# Mutations in a minibinder against a DUF3846 protein

The target is a DUF3846 domain-containing protein from Mammaliicoccus.

Target sequence: MAYLFYDENTQDFKKIEREENESNLELFYKHLNSNTVQIVMFKDGITAWVDENSLLTGNYSHVHYITEDGYTSSVVGNIIFTGTKGEDTADLTNEQIEYIKNKLKIDTMSIEEYLDKNKSEYNDGI

Starting binder sequence: MIEQIRRIIRLILRDAGLVVYPPDGSEPLIRIRDKIIPEKAFRFLVALSVLIREAKNGTLSPKRKRAVLEHVRKVKDPEIRRIADELLAQ

Predicted structure:
């Protein structure tokens, strides 16, 4: 039984599981340091969970580009990946884990790196 | 100041089609959507969220605040521009 946690600071995947009597939301809130979450959906029943309010609070340190088949999604902060069974959250299969690690291209940068790369939009040097 | 910046963030999200405002004017619901945030809008959101964090921490640079808000005020949405102008006058 496993979900994948992508730590924005280490930029590594860790398998995580619910503790006994822990709900999915309790697990997500703990690892995402939030009380609200949002989702980004990918192919093959893969769902990414992130703090819904990170852009309103500033409580994050890294920005990610997640590219799937040439389409890029931008998210910030820690990420939890889960599978889907019907409309319910499910454990990731080994195939889904390999897909996340090998087919989703996750490019992570610090906020400073992100803003420097995009400085033409925010720099007084224009 | 923080709440005005959050208001700009919410308006950017609305203009990108990511938030549905209830007709009665109550607090909008953030919805998971099938549209991708345009990268230019996302860059504004990241820059604005840094201003919020710096304001909370007491480290807000007046130069960074001005640079970000001068760019934000160039968007087409007049409500965003009005709020940005109010912040720049502070």
């Amino acid at each position: 039984m496993a979900y994948l946690f992508y730590d924005e600071n280490t930029q590594d995947f860790k398998k995580i599981e619910r503790e006994e009597n822990e709900s999915n939301l309790e697990l997500f809130y703990k690892h995402l340091n939030s009380n609200t979450v949002q989702i980004v959906m990918f192919k093959d029943g893969i769902t990414a969970w992130v703090d819904e309010n990170s852009l309103l609070t500033g409580n994050y340190s890294h920005v990610h580009y997640i590219t799937e088949d040439g389409y890029t999604s931008s998210v910030v902060g820690n990420i939890i990946f889960t599978g889907t069974k019907g409309e319910d959250t499910a454990d990731l299969t080994n195939e889904q884990i390999e897909y996340i690690k090998n087919k989703l291209k996750i490019d992570t940068m610090s906020i400073e790196e992100y803003l420097d790369k995009n400085k033409s939009e925010y720099n007084d040097g224009i | 100041m923080i709440e005005q910046i959050r208001r700009i963030i919410r308006l950017i999200l609305r203009d990108a089609g990511l938030v549905v405002y209830p007709p009665d004017g109550s607090e909008p619901l953030i919805r998971i959507r099938d549209k991708i945030i345009p990268e230019k809008a996302f860059r504004f959101l990241v820059a604005l969220s840094v201003l919020i964090r710096e304001a909370k921490n007491g480290t807000l640079s007046p130069k960074r605040k001005r640079a970000v808000l001068e760019h934000v005020r160039k968007v087409k949405d007049p409500e965003i521009r009005r709020i940005a102008d109010e912040l720049l006058a502070q």

Every binding outcome here, like every structure, comes from computation rather than measurement.

Variant 1. With the binder's phenylalanine 42 changed to leucine, the variant is predicted to associate about as readily as the starting design, which remains the incumbent. In helix 2, Phe42 lies against the target's Val63, Ser74, Val75, Val76 and Tyr114. Leucine keeps Tyr114 and exchanges the rest for Tyr65, while the binder's Val46 moves from target Val63 to Ile111. A somewhat smaller hydrophobic side chain apparently serves this largely nonpolar patch too.

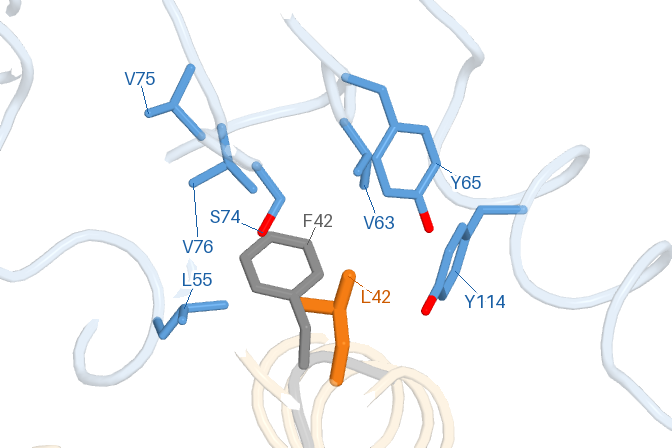
Phenylalanine 42 to leucine, with the old side chain gray, the new one orange, and target residues including Val63, Tyr65 and Tyr114 blue. These views use one predicted model apiece and draw its polar contacts as dashes; the text goes by what most predictions agree on, which may be fewer bonds.

Variant 2. The mutations are lysine 40 to serine, alanine 41 to aspartate, arginine 43 to phenylalanine and alanine 67 to glutamate; their predicted effect is strongly unfavorable for binding. Of the original residues, only Arg43 in helix 2 holds steady contacts, lying along the target's Tyr114 and Tyr122, hydrogen bonding to Asn118 and forming a salt bridge with Glu121. The variant cannot be placed reliably on the target, so no single mutation can be blamed.

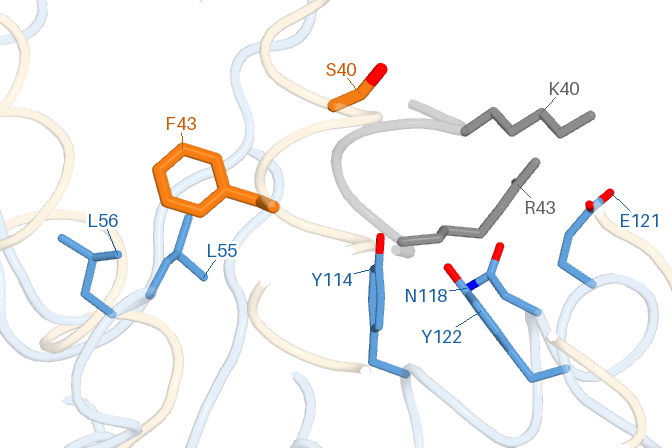
Arginine 43 to phenylalanine and lysine 40 to serine, overlaid on the incumbent's pose near target Tyr114, Glu121 and Tyr122.

Variant 3. Relative to the incumbent, isoleucine 9 to lysine, glutamate 39 to glutamine, phenylalanine 42 to methionine and lysine 56 to alanine make a far poorer predicted binder. Ile9 in helix 1 originally rests on the target's Leu56, and the other mutations alter helix 2 contacts, including hydrogen bonds to target Tyr65, Tyr114 and the Thr57 backbone. A charge beside that leucine could be costly, but there is no trustworthy model of the new complex to check.

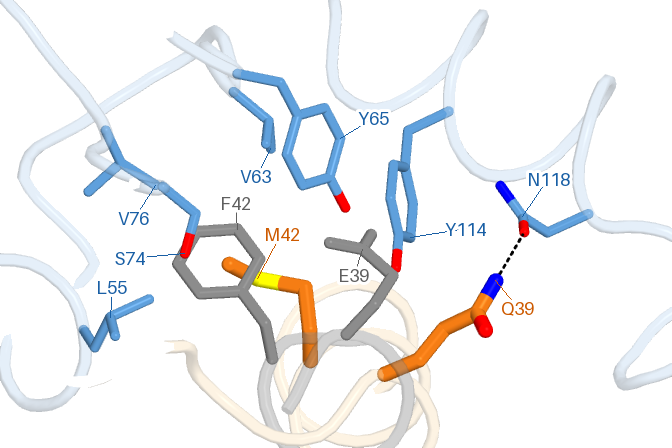
Phenylalanine 42 to methionine and glutamate 39 to glutamine, with target Val63, Tyr65 and Tyr114.

Variant 4. Carrying arginine 10 to asparagine, isoleucine 52 to lysine, alanine 67 to serine and histidine 71 to asparagine, the binder is expected to associate much less readily than the incumbent. Before mutation, Arg10 covers target Leu56, Ile52 covers target Thr57, and His71 meets target Tyr122 and Ile126. Disturbing packing in all three helices at once may be too much, though the new binding geometry is too uncertain to say.

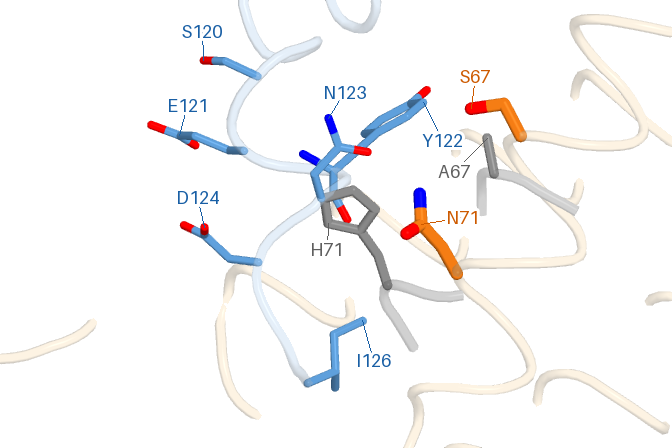
Histidine 71 to asparagine and alanine 67 to serine, with target Tyr122, Asn123 and Ile126.

Variant 5. For glutamate 39 to tryptophan, the computed effect is unfavorable for binding. Glutamate in helix 2 hydrogen bonds to the target's Tyr65 and Tyr114. Tryptophan still leans on Tyr65 but makes neither bond, and the binder's His71 loses its contact with target Ile126. The bulky ring probably fits poorly here and may disturb how the binder sits.

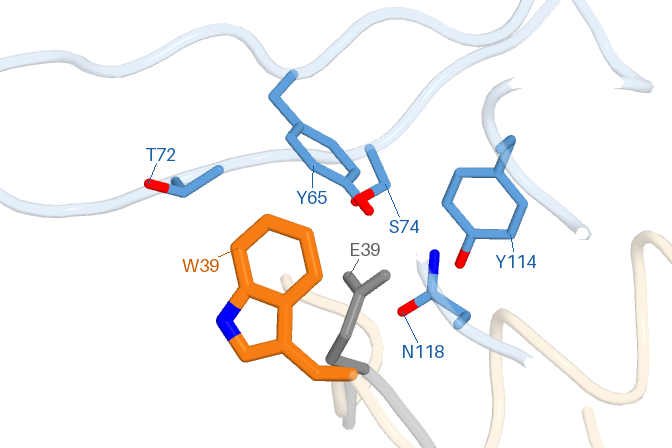
Glutamate 39 to tryptophan, with target Tyr65, Thr72 and Tyr114.

Variant 6. Relative to the incumbent, leucine 29 to glycine and arginine 43 to phenylalanine make a better predicted binder, and both are carried forward. Loop residue Leu29 has no stable contact, whereas glycine makes a backbone hydrogen bond to the target's Tyr29. Phe43 gives up arginine's salt bridge to target Glu121, lies against Tyr114, Leu115, Asn118 and Tyr122, and bonds to Tyr114 through its backbone. An aromatic ring plausibly suits this tyrosine-rich surface, but neither mutation is tested alone. Phe43 also appears in variant 2, a reminder that a group's outcome need not apply to each member.

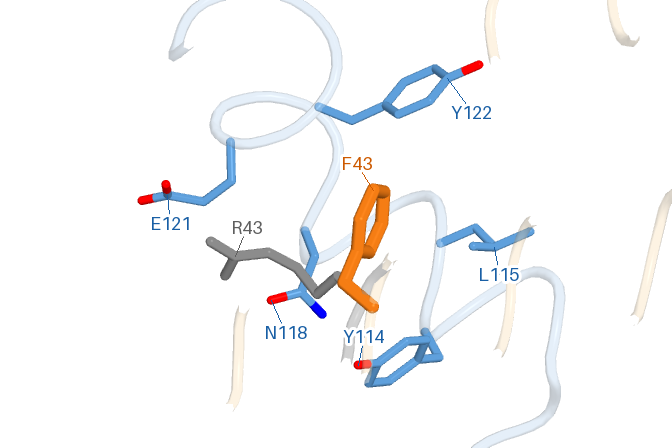
Arginine 43 to phenylalanine, with target Tyr114, Leu115, Asn118 and Tyr122.

Variant 7. With isoleucine 36 changed to serine, the binder is predicted to associate about as readily as the new incumbent, which stays in place. Either loop residue only grazes the target's Thr72. So little surface is shared that exchanging a nonpolar side chain for a polar one probably matters little.

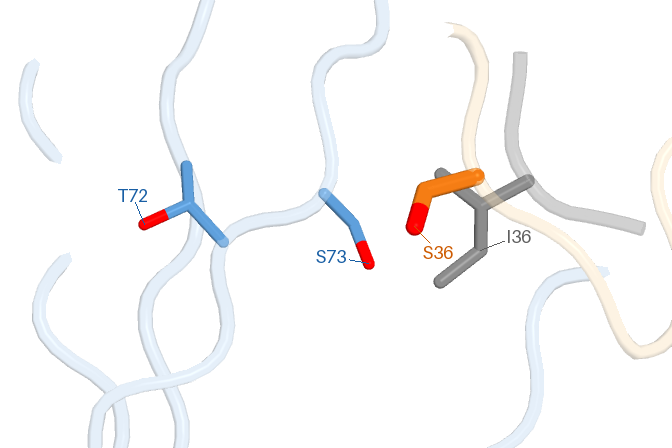
Isoleucine 36 to serine, with target Thr72 and Ser73.

Variant 8. Lysine 40 to methionine has a roughly neutral predicted effect on binding and is not kept. Lysine in helix 2 has no consistent partner in this incumbent, while methionine reaches the target's Tyr122. Methionine often packs well against aromatic rings, but an added contact does not guarantee a gain.

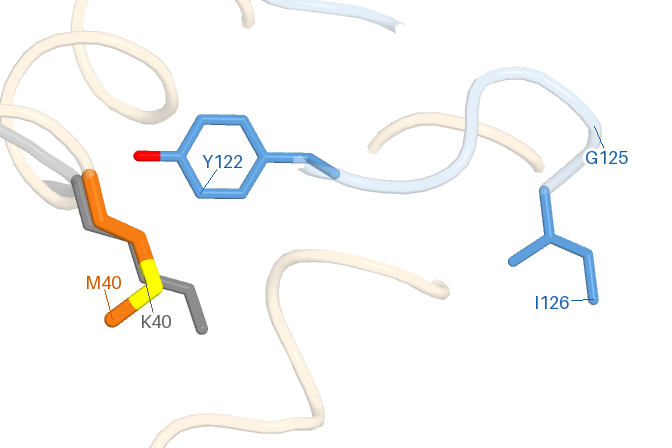
Lysine 40 to methionine, with target Tyr122, Gly125 and Ile126.

Variant 9. Compared with the incumbent, histidine 71 to glycine gives a better predicted binder, which takes its place. Histidine in helix 3 touches the target's Tyr122 and Ile126 and hydrogen bonds to the Tyr122 backbone. Glycine instead bonds to Ile126, backbone to backbone. Elsewhere, binder Ile12 now meets target Ile126, and binder Lys40 forms salt bridges with target Glu121 and Asp124. Removing the side chain may let the target's C-terminal tail settle closer.

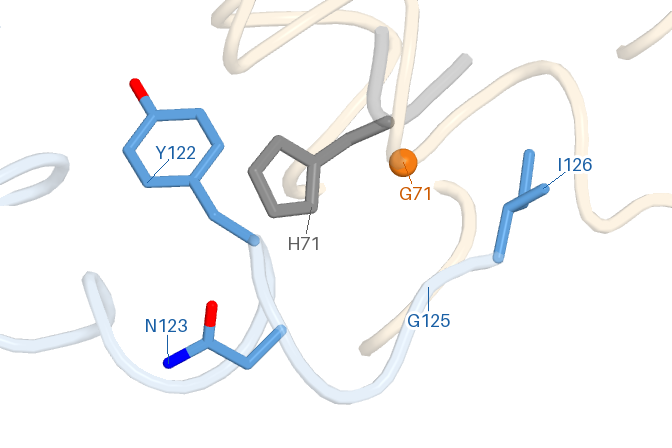
Histidine 71 to glycine, with target Tyr122, Gly125 and Ile126.

Variant 10. The isoleucine 30 to valine variant is expected to associate about as readily as the incumbent, so isoleucine stays. This loop residue sits against the target's Leu25, Val37 and Trp49. Valine, one carbon smaller, loses only Leu25, suggesting that this contact is dispensable.

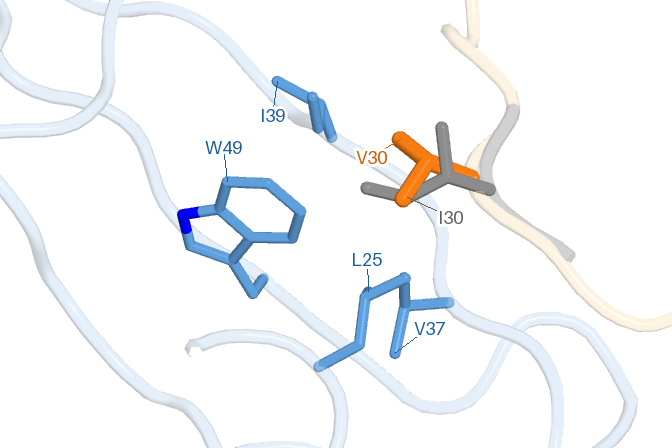
Isoleucine 30 to valine, with target Leu25, Val37 and Trp49.

Variant 11. Isoleucine 30 to glutamate with glutamate 39 to alanine is computed to be about neutral for binding, and neither is retained. Glu30 keeps only the contact with target Trp49. In this incumbent, Glu39 merely brushes the target's Thr72 and Tyr114, and alanine still brushes Tyr114. Both positions seem tolerant, which hints that tryptophan's bulk matters in variant 5, although the backgrounds differ.

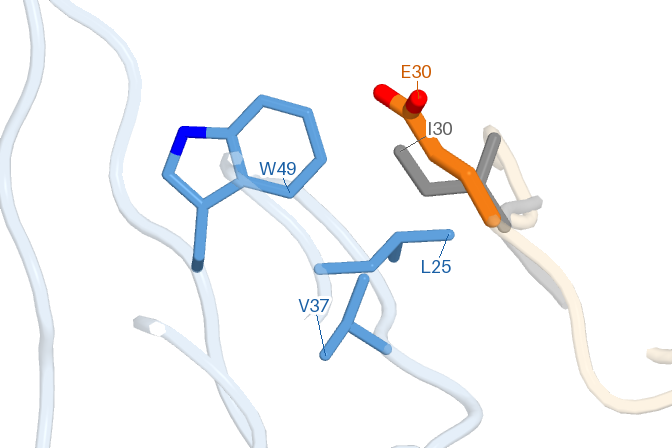
Isoleucine 30 to glutamate, with target Leu25, Val37 and Trp49.

Variant 12. Relative to the incumbent, valine 20 to alanine and proline 28 to glycine make a roughly equivalent predicted binder and are set aside. The original loop residues skim the target's Leu56 and Asn35, respectively, and their replacements make no lasting contact. There is apparently little to lose at either position.

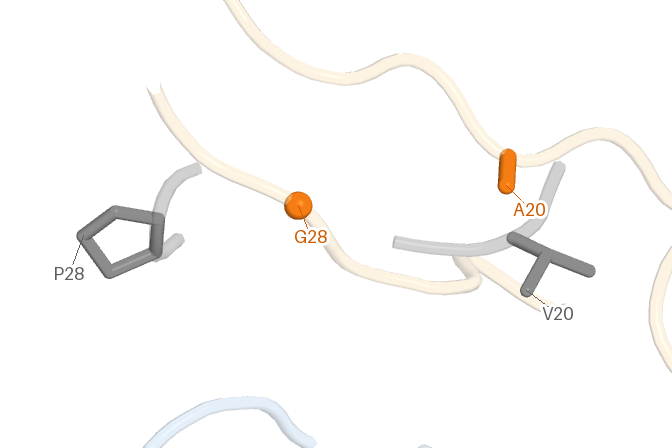
Proline 28 to glycine and valine 20 to alanine, with the old binder overlaid on the new pose and no target residue near enough to draw.

Variant 13. With valine 68 changed to isoleucine, the binder is predicted to associate about as readily as the incumbent, which is retained. Both side chains reach from helix 3 to the target's Tyr122. The binder's Lys40 loses its salt bridges to target Glu121 and Asp124, so those pairings may contribute only modestly.

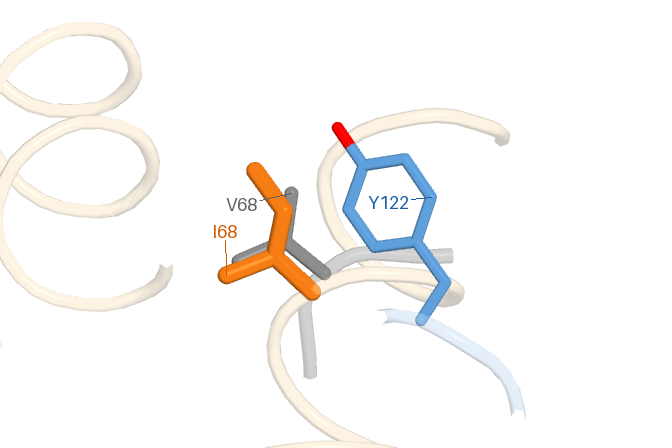
Valine 68 to isoleucine, with target Tyr122.

Variant 14. For glycine 29 to serine, the predicted effect is favorable for binding, and this variant becomes the incumbent. Both residues share a backbone hydrogen bond with the target's Val37. The differences lie elsewhere: binder Arg33 gains target Val40, binder Val50 gains target Ile111, and binder Phe42 trades target Val75 for Tyr65. Serine may restrain the loop and adjust the overall fit, but its own contacts do not explain the gain.

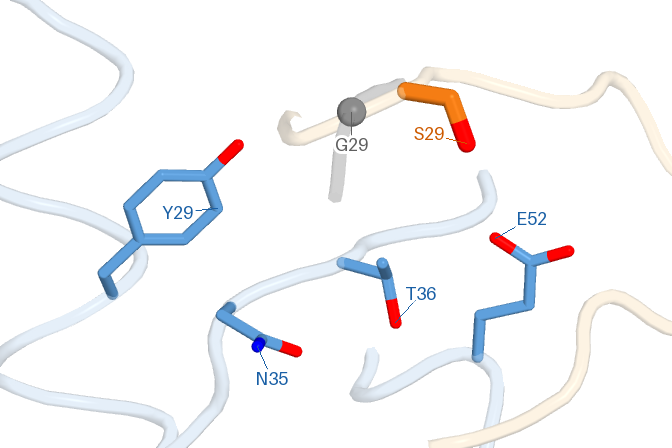
Glycine 29 to serine, with target Tyr29, Asn35, Thr36 and Glu52.

Variant 15. Against the incumbent, tyrosine 21 to alanine makes an approximately equivalent predicted binder and is not adopted here. The loop's backbone hydrogen bond to target Glu52 fades to a slight touch. Binder Glu39 and Lys40 gain contacts with target Tyr122, while binder Ile9 and Ile12 lose target Leu55 and Ile126, respectively. These and other small rearrangements may cancel out.

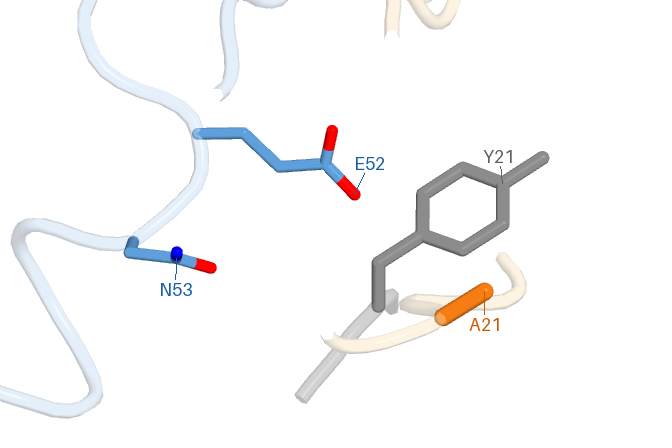
Tyrosine 21 to alanine, with target Glu52 and Asn53.

Variant 16. With valine 19 to proline, tyrosine 21 to alanine, serine 29 to glycine and valine 75 to serine, the binder is expected to associate more readily than the incumbent, and all four loop mutations are kept. Val19 only grazes target Glu52, whereas Pro19 makes a backbone hydrogen bond to target Gln38. Binder Val46 also gains target Leu115. Meanwhile, Ala21 and Gly29 lose the bonds to target Glu52 and Val37, and Ser75 loosens the contact with target Ile126. Since Ala21 alone is neutral and Gly29 reverses an earlier gain, a loop stiffened by proline is a plausible explanation, but no variant isolates it.

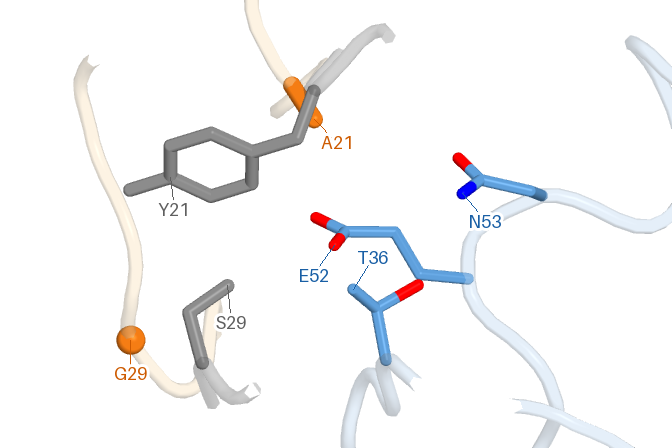
Tyrosine 21 to alanine and serine 29 to glycine, with target Thr36, Glu52 and Asn53.

Variant 17. The mutations are isoleucine 12 to valine, phenylalanine 42 to serine, leucine 45 to glycine and valine 46 to leucine; their computed effect is strongly unfavorable for binding. Ser42 abandons the ring's packing against target Val63, Tyr65 and Val76, and Gly45 scarcely reaches target Leu55. Val12 keeps target Ile126, and Leu46 adds target Leu55, Tyr60 and Ile111 while losing Leu115. The likeliest cost is the missing hydrophobic bulk at binder positions 42 and 45, perhaps compounded by glycine destabilizing helix 2.

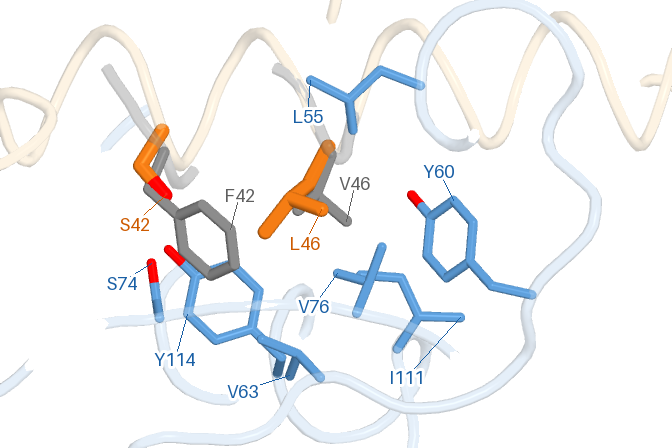
Valine 46 to leucine and phenylalanine 42 to serine, with target Leu55, Val63, Val76 and Tyr114.

Variant 18. Relative to the incumbent, isoleucine 32 to asparagine, phenylalanine 42 to valine, serine 49 to arginine and arginine 53 to valine make a poorer predicted binder. In the strand, Asn32 retains little of the packing on target Ile39, and Val42 hardly reaches target Ser74 and Tyr114. Val53 loses the contacts with target Gly58 and Tyr60, although Arg49 now bonds to both backbones. The binder shifts, and its Arg6 leaves target Leu56 as its Leu13 moves in. Lost hydrophobic packing may outweigh the new bonds, though the mutations cannot be separated.

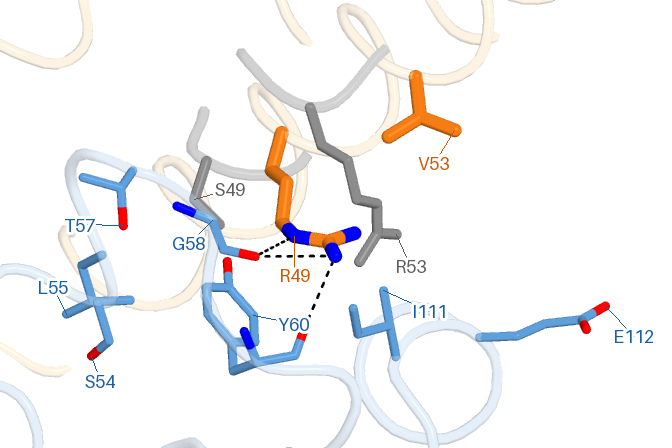
Serine 49 to arginine and arginine 53 to valine, with target Gly58, Tyr60 and Ile111.

The best design overall is variant 16, predicted to bind far better than the start and with a confidently modelled interface. It carries Pro19, Ala21, Gly29, Phe43, Gly71 and Ser75.

Final binder sequence: MIEQIRRIIRLILRDAGLPVAPPDGSEPGIRIRDKIIPEKAFFFLVALSVLIREAKNGTLSPKRKRAVLEGVRKSKDPEIRRIADELLAQ

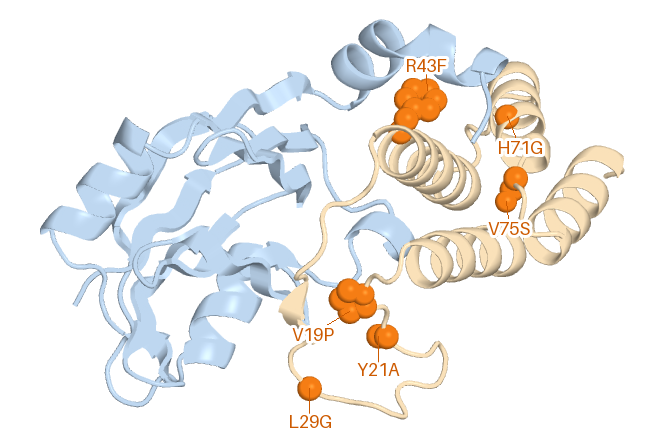
The whole final complex, with the target pale blue, the binder pale orange and side chains that differ from the start as orange spheres.

The predictions favor a hydrophobic face on binder helix 2. Position 42 suits phenylalanine, or leucine, against the patch around target Val63, Tyr65 and Tyr114. Binder Phe43 and Phe44 lie against target Tyr122, while binder Leu45, Val46 and Val50 cover target Leu55, Val63 and Ile111. Farther along, the binder's polar Ser49, Arg53 and Lys56 supply hydrogen bonds to target Tyr60 and Thr57, and helix 1 covers target Leu56.

Around this core, the models favor close backbone contact. Glycine at binder position 71 appears to leave room for target Ile126, binder Pro19 bonds to target Gln38, and binder residues 31 to 33 pair with the target strand at Ile39. Binder positions 20, 21, 28, 30 and 36 tolerate the substitutions tried.

The predictions argue against tryptophan at binder position 39. With less certainty, because the evidence comes from combined mutations, they also argue against small side chains at 42 and 45 and against lysine in place of the isoleucines at 9 and 52.